Designing a nanobody against a Desulfovibrionaceae anti-sigma factor antagonist

The site on this anti-sigma factor antagonist poses a mixed chemical problem. It is largely helical, with greasy leucine, valine, isoleucine and phenylalanine side chains lying beside serines, a glutamine and a lysine. A binder has to shield the nonpolar surface from water without leaving the polar groups buried and unpaired.

Target sequence: MENLTIKRLGGALLLKYAGEITLEMTADLKRRLEAELGEGEGQVRAVVIDLSAVPFMDSSGIGFLVSCNTRMKSSGKAFYLYQLSPAVEKTLGLVQLLGFFSVLPDETALTGVCE

Starting nanobody (VHH) sequence: QVQLVESGGGLVQAGGSLRLSCAASGRTSSIIAMGWFRQAPGKERESVAAILIEDGITHYADSVKGRFTISRDNSKNTVYLQMNSLKPEDTAVYYCAALSADSNGGEDLFDYWGQGTQVTVSS

Numbering is sequential along each chain and follows no antibody scheme. Every mutation is in the binder and is made on the running best, against which the variant is then judged. All structures and outcomes here are model predictions, untested by experiment.

Step 1. Leu52Pro and Asp55Val alter CDR2, where the leucine rests on target Phe100 and the aspartate forms a salt bridge with target Lys73. The variant is far inferior by the score and is dropped. No reliable complex is predicted. Valine cannot pair with a lysine, and proline shortens the side chain while constraining the backbone, so either could be responsible.

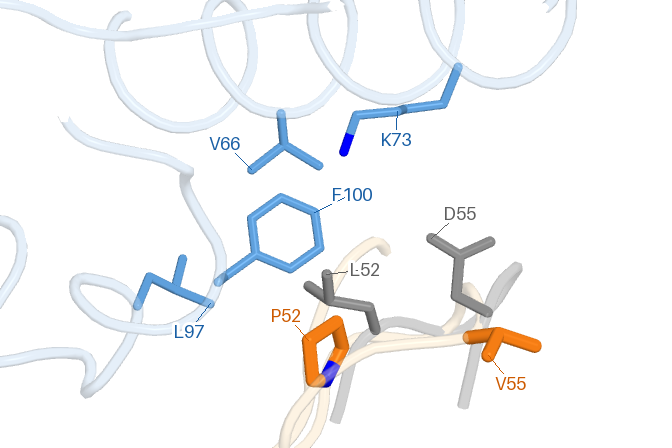
Leu52Pro and Asp55Val near target Val66, Lys73, Leu97 and Phe100, with old side chains in gray, new ones in orange and target residues in blue. These views use one predicted model apiece and draw its polar contacts as dashes; the description keeps to bonds found in a majority of the models.

Step 2. Ser100Thr, Ala101Glu and Asn104Gln change CDR3 residues that only graze the target, at Gly63, at Lys30 and Ser67, and at Leu23, respectively. The score is essentially level, and the running best stays. The new residues also make only glancing contact, with Glu101 brushing Ser67 alone. These peripheral positions seem to have room for such polar replacements.

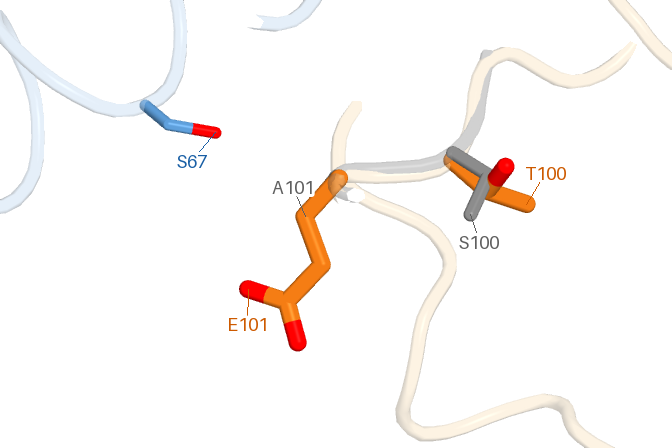
Ala101Glu and Ser100Thr, with target Ser67.

Step 3. Ala101Val and Asn104His revisit two of those CDR3 positions, while Phe110Tyr changes a ring that lies against target Val95 and Leu97. By the score this combination is far inferior, and it is discarded. The model cannot place the binder with confidence. A hydroxyl forced against nonpolar side chains is a plausible cause, though the other two mutations cannot be cleared.

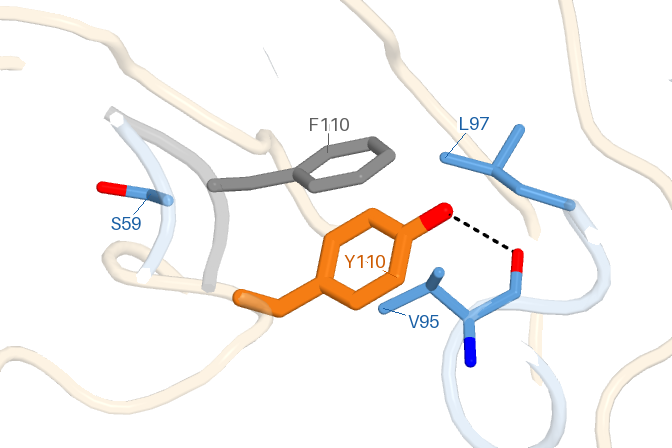
Phe110Tyr beside target Ser59, Val95 and Leu97.

Step 4. Leu109Val shortens a CDR3 side chain that touches target Ile62, Leu94 and Val95. The result is about even with the running best and is not kept. Valine holds on to Ile62 and Val95 but no longer reaches Leu94. Elsewhere, binder Ala50 meets target Phe100, and binder Ser47 stops packing against target Gln96. A smaller hydrophobic residue apparently serves here just as well.

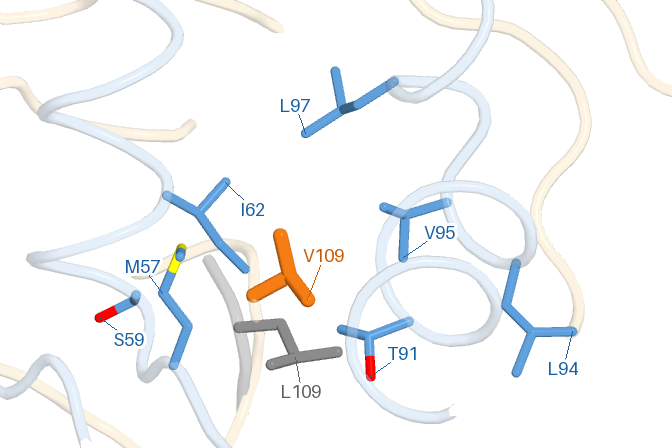
Leu109Val among target Ile62, Thr91, Leu94, Val95 and Leu97.

Step 5. Ile57Pro replaces a CDR2 residue lying on target Phe100, and Asn104Gln lengthens a CDR3 residue that skims target Leu23. The pair is superior by the score and becomes the running best. Pro57 keeps the Phe100 contact, and Gln104 now settles against Leu23. Binder Ala50 also reaches Phe100, while binder His59 leaves target Gln96. Proline may steady the loop while offering a nonpolar ring to the phenylalanine, but neither mutation is tested alone.

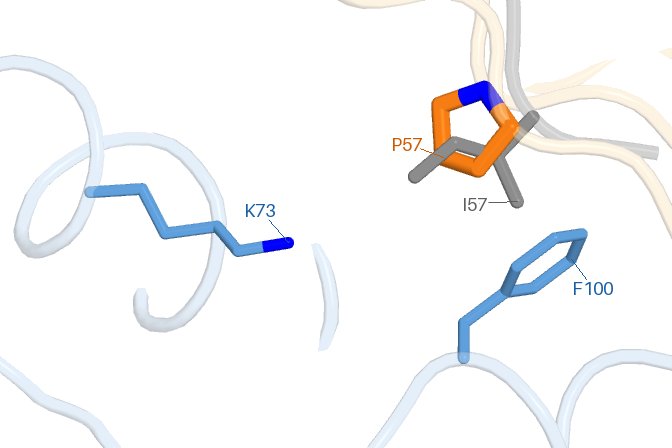
Ile57Pro with target Lys73 and Phe100.

Step 6. Ile51Gly and Thr58Ile affect CDR2 residues that are only just in contact with target Phe100. This variant proves far inferior by the score and is set aside. It yields no trustworthy pose, which such faint contacts do not explain. Position 51 usually points into a nanobody's core, so glycine may undermine the support for CDR2, although Ile58 could also contribute.

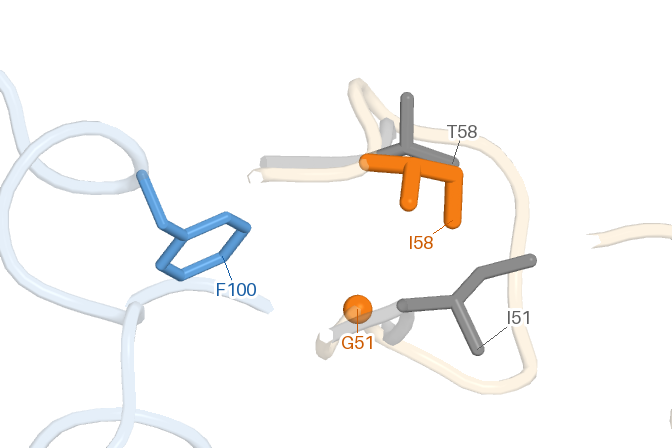
Ile51Gly and Thr58Ile near target Phe100.

Step 7. Glu54Ser, Glu107Asp and Leu109Val each shorten a side chain. Glu54 in CDR2 leans on target Thr70; in CDR3, Glu107 has no lasting contact and Leu109 now touches target Ile62, Thr91, Leu94 and Val95. Together they are superior by the score, and all are carried forward. Ser54 hardly reaches Thr70, Asp107 stays clear of the target, and Val109 retains Ile62 and Val95. Binder Ser103 gains packing against target Ser59, while binder Leu99 loses Ile62. The contacts offer no clear explanation. Leu109Val alone made little difference in step 4, which hints at a role for the other mutations or the new background.

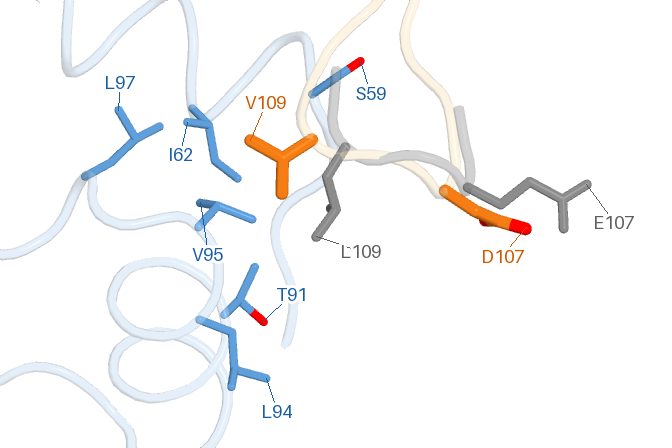
Leu109Val and Glu107Asp, with target Ser59, Ile62, Leu94 and Val95.

Step 8. Ala33Phe enlarges a CDR1 residue at the fringe of target Leu97, and Gln104Val changes one that, in the current model, only brushes target Leu23. The score marks the variant as far inferior, so the running best stands. No convincing binding mode emerges. The ring may not fit where a methyl group sat, or the branched valine may disturb CDR3.

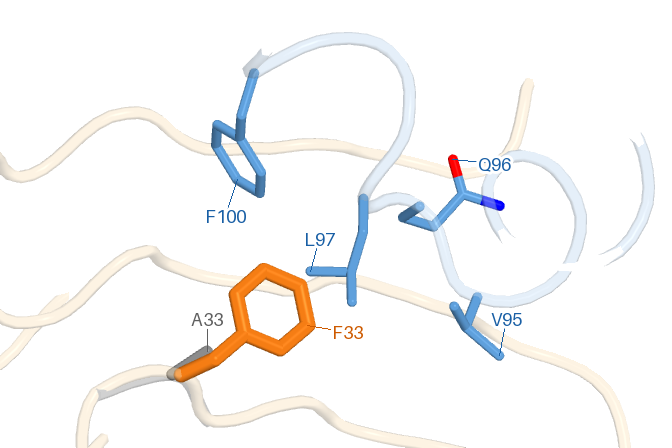
Ala33Phe overlaid on the earlier design's pose, with target Val95, Gln96, Leu97 and Phe100.

Step 9. Ser54Tyr and Ser103Leu replace two small polar residues. Ser54 grazes target Thr70, while Ser103 hydrogen-bonds to target Ser59 and fits against Ser59 and Ser60. The outcome is far inferior by the score, and neither mutation is kept. The binder's position becomes uncertain. Leucine has no hydroxyl to offer the target's serines, which is a likely cost, and tyrosine may add crowding.

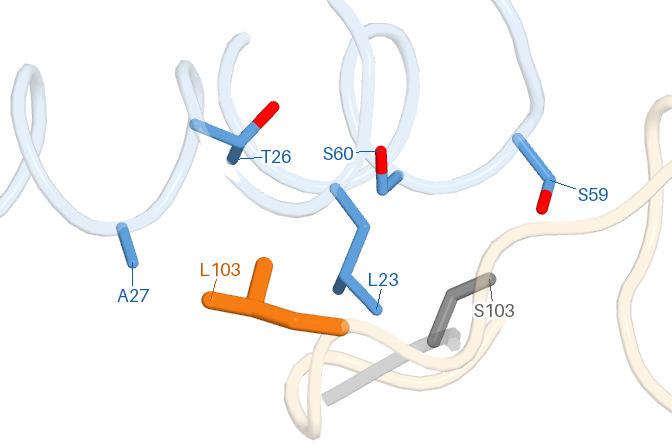
Ser103Leu near target Leu23, Ser59 and Ser60.

Step 10. Ser29Asp changes a CDR1 residue with no stable target contact, and Gly106Pro changes a CDR3 residue whose backbone hydrogen-bonds with target Ser59. Far inferior by the score, this pair is also dropped. The model finds no dependable arrangement. Proline is the likelier culprit, since it lacks the backbone NH and cannot adopt many of glycine's conformations, but it is not tested separately.

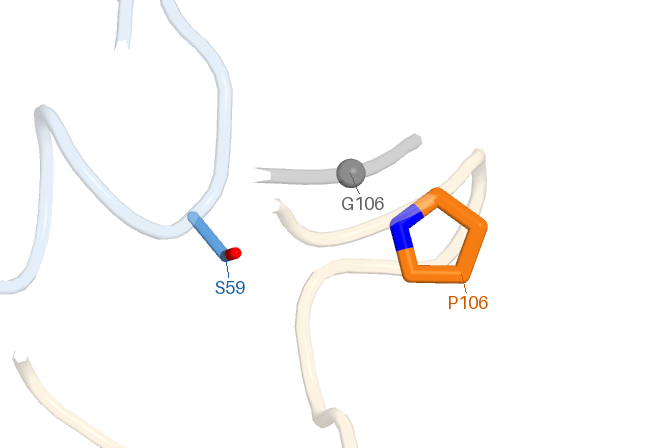
Gly106Pro beside target Ser59.

Step 11. Thr58Ile and Phe110Tyr return, now together. Thr58 lies at the edge of target Phe100, and Phe110 covers target Val95 and Leu97. The design is far inferior by the score and goes no further. Ile58 remains marginal, while Tyr110 keeps Val95 but loses Leu97. Binder Leu99 regains target Ile62, but binder Ser47 loses its hydrogen bonds to target Leu94 and Gln96, and binder Gly106 loses its backbone-to-backbone bond with target Ser59. The added hydroxyl may unseat the interface, which would fit step 3. However, Thr58Ile also appears in step 6, so the blame remains unresolved.

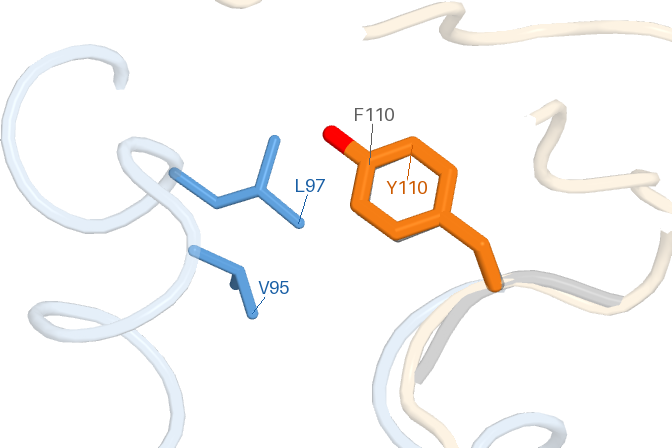
Phe110Tyr against target Val95 and Leu97.

Step 12. Ser54Ile, Gly105Val and Phe110Lys are made at once. Ser54 skims target Thr70, Gly105 passes lightly over target Asp58, Ser59 and Ser60, and Phe110 sits on target Val95 and Leu97. The variant comes out far inferior by the score and is abandoned. No credible pose results. Lysine brings a charge to a greasy patch, and valine may strain a turn suited to glycine, but the three effects cannot be separated.

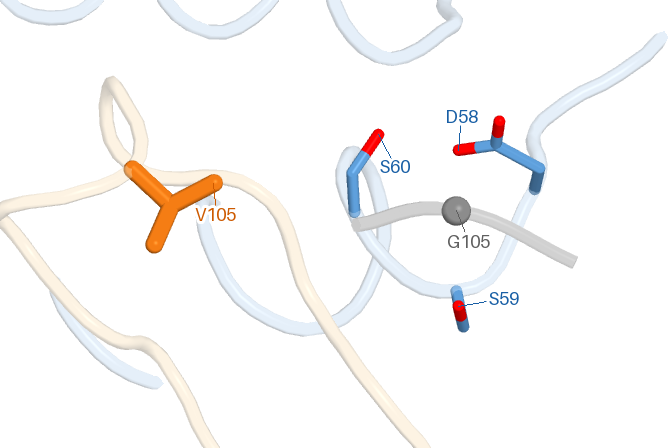
Gly105Val overlaid on the earlier design's pose, with target Asp58, Ser59 and Ser60.

Step 13. Ile32Leu moves the branch point of a CDR1 side chain nestled against target Gly63 and Val66. This single mutation is superior by the score and gives a new running best. Leu32 keeps both contacts, and binder Leu99 now reaches Val66 as well. A glycine leaves a shallow hollow on a helix, and leucine's shape probably lets the two binder residues cover this area more snugly.

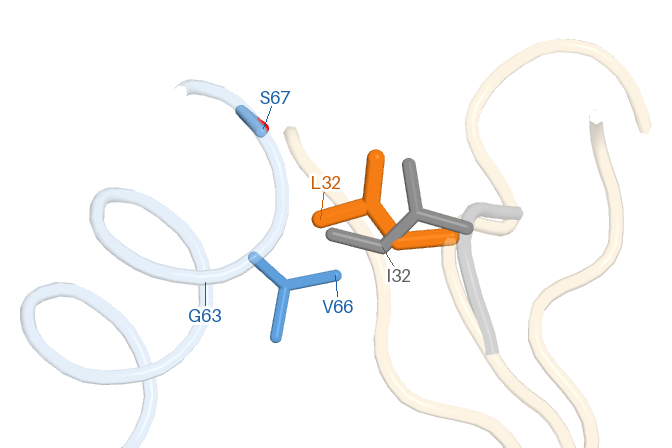
Ile32Leu with target Gly63, Val66 and Ser67.

Step 14. Leu32Phe, Pro57Ser and Val109Asp change three nonpolar contacts, with target Gly63 and Val66, with Phe100, and with Ile62 and Val95, respectively. By the score the variant is far inferior, and it is not retained. The binder shifts on the target. Phe32 additionally reaches Ile62 and Ser57 still meets Phe100, but Asp109 loses Ile62 and scarcely touches Val95. Binder Phe37 and Ser47 leave Val95, and Ser47 loses its bond to the target Leu94 backbone. New contacts, including hydrogen bonds from binder Ser54 to target Thr70 and from binder Ser100 to target Ser59, evidently do not compensate. A carboxylate on hydrophobic surface is a likely problem, though the larger ring or the lost proline may also matter.

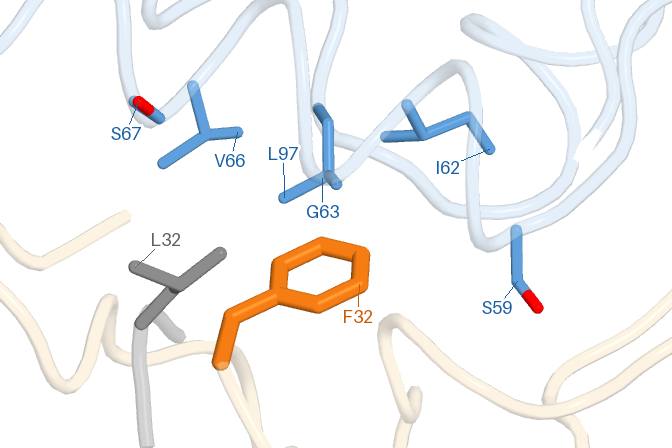
Leu32Phe among target Ile62, Gly63, Val66 and Ser67.

Step 15. Met34Ser changes a CDR1 residue that makes no persistent contact with the target. The score is practically unchanged, and methionine stays. Ser34 is likewise out of contact, though binder Leu99 picks up target Ile62. This position normally faces the nanobody's core, so a level result need not mean that the fold is equally stable.

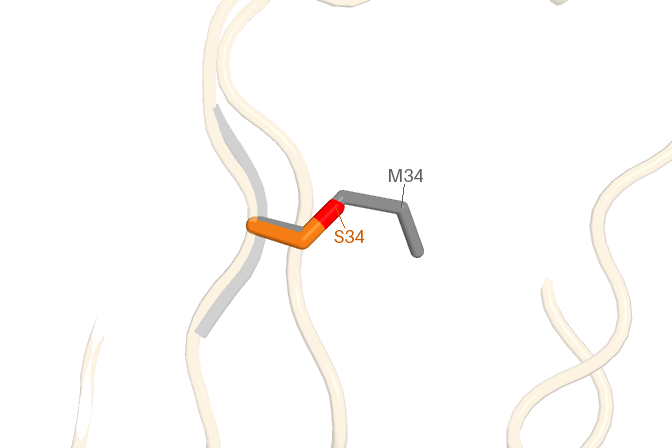
Met34Ser, with no target residue close enough to be drawn.

Step 16. Leu32Gln puts a polar side chain of similar size where leucine covers target Gly63 and Val66. It is inferior by the score, so leucine remains. Gln32 stays against Gly63 and hydrogen-bonds to its backbone, but loses Val66. The new bond apparently does not repay the lost nonpolar contact and the cost of stripping water from an amide.

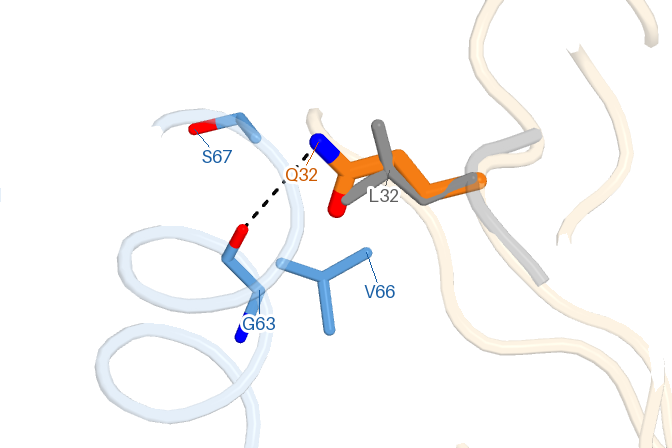
Leu32Gln with target Gly63, Val66 and Ser67.

The best design overall is the one from step 13, carrying Ile32Leu, Glu54Ser, Ile57Pro, Asn104Gln, Glu107Asp and Leu109Val. It is far superior to the starting design by the score, although its predicted interface is only moderately confident.

Final sequence: QVQLVESGGGLVQAGGSLRLSCAASGRTSSILAMGWFRQAPGKERESVAAILISDGPTHYADSVKGRFTISRDNSKNTVYLQMNSLKPEDTAVYYCAALSADSQGGDDVFDYWGQGTQVTVSS

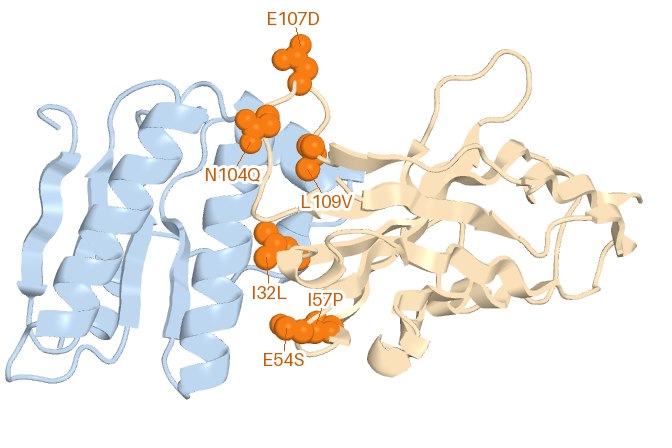
The whole final complex, with the target in pale blue, the binder in pale orange and side chains that differ from the start as orange spheres.

For this target, the predictions favor closely fitted nonpolar side chains. Target Gly63 and Val66 are covered by binder Leu32 and Leu99, with leucine preferred to isoleucine or glutamine at position 32. The patch around target Ile62, Val95 and Leu97 takes valine or leucine at binder position 109, along with Phe110 and framework Phe37. Target Phe100 is surrounded by binder Ala50, Leu52, Pro57 and His59.

The favored designs also keep specific polar partners. Binder Ser103, Asp111 and the Gly106 backbone hydrogen-bond to target Ser59, binder Ser47 bonds to target Gln96 and the Leu94 backbone, and binder Asp55 pairs with target Lys73. The predictions argue against polar or charged groups at binder positions 32, 109 and 110, bulk at 33, 103 and 105, proline at 52 or 106, and giving up Ile51 or Asp55. Only the preferences at position 32 and the tolerance for valine at 109 rest on single mutations; the other cautions are inferred from combinations.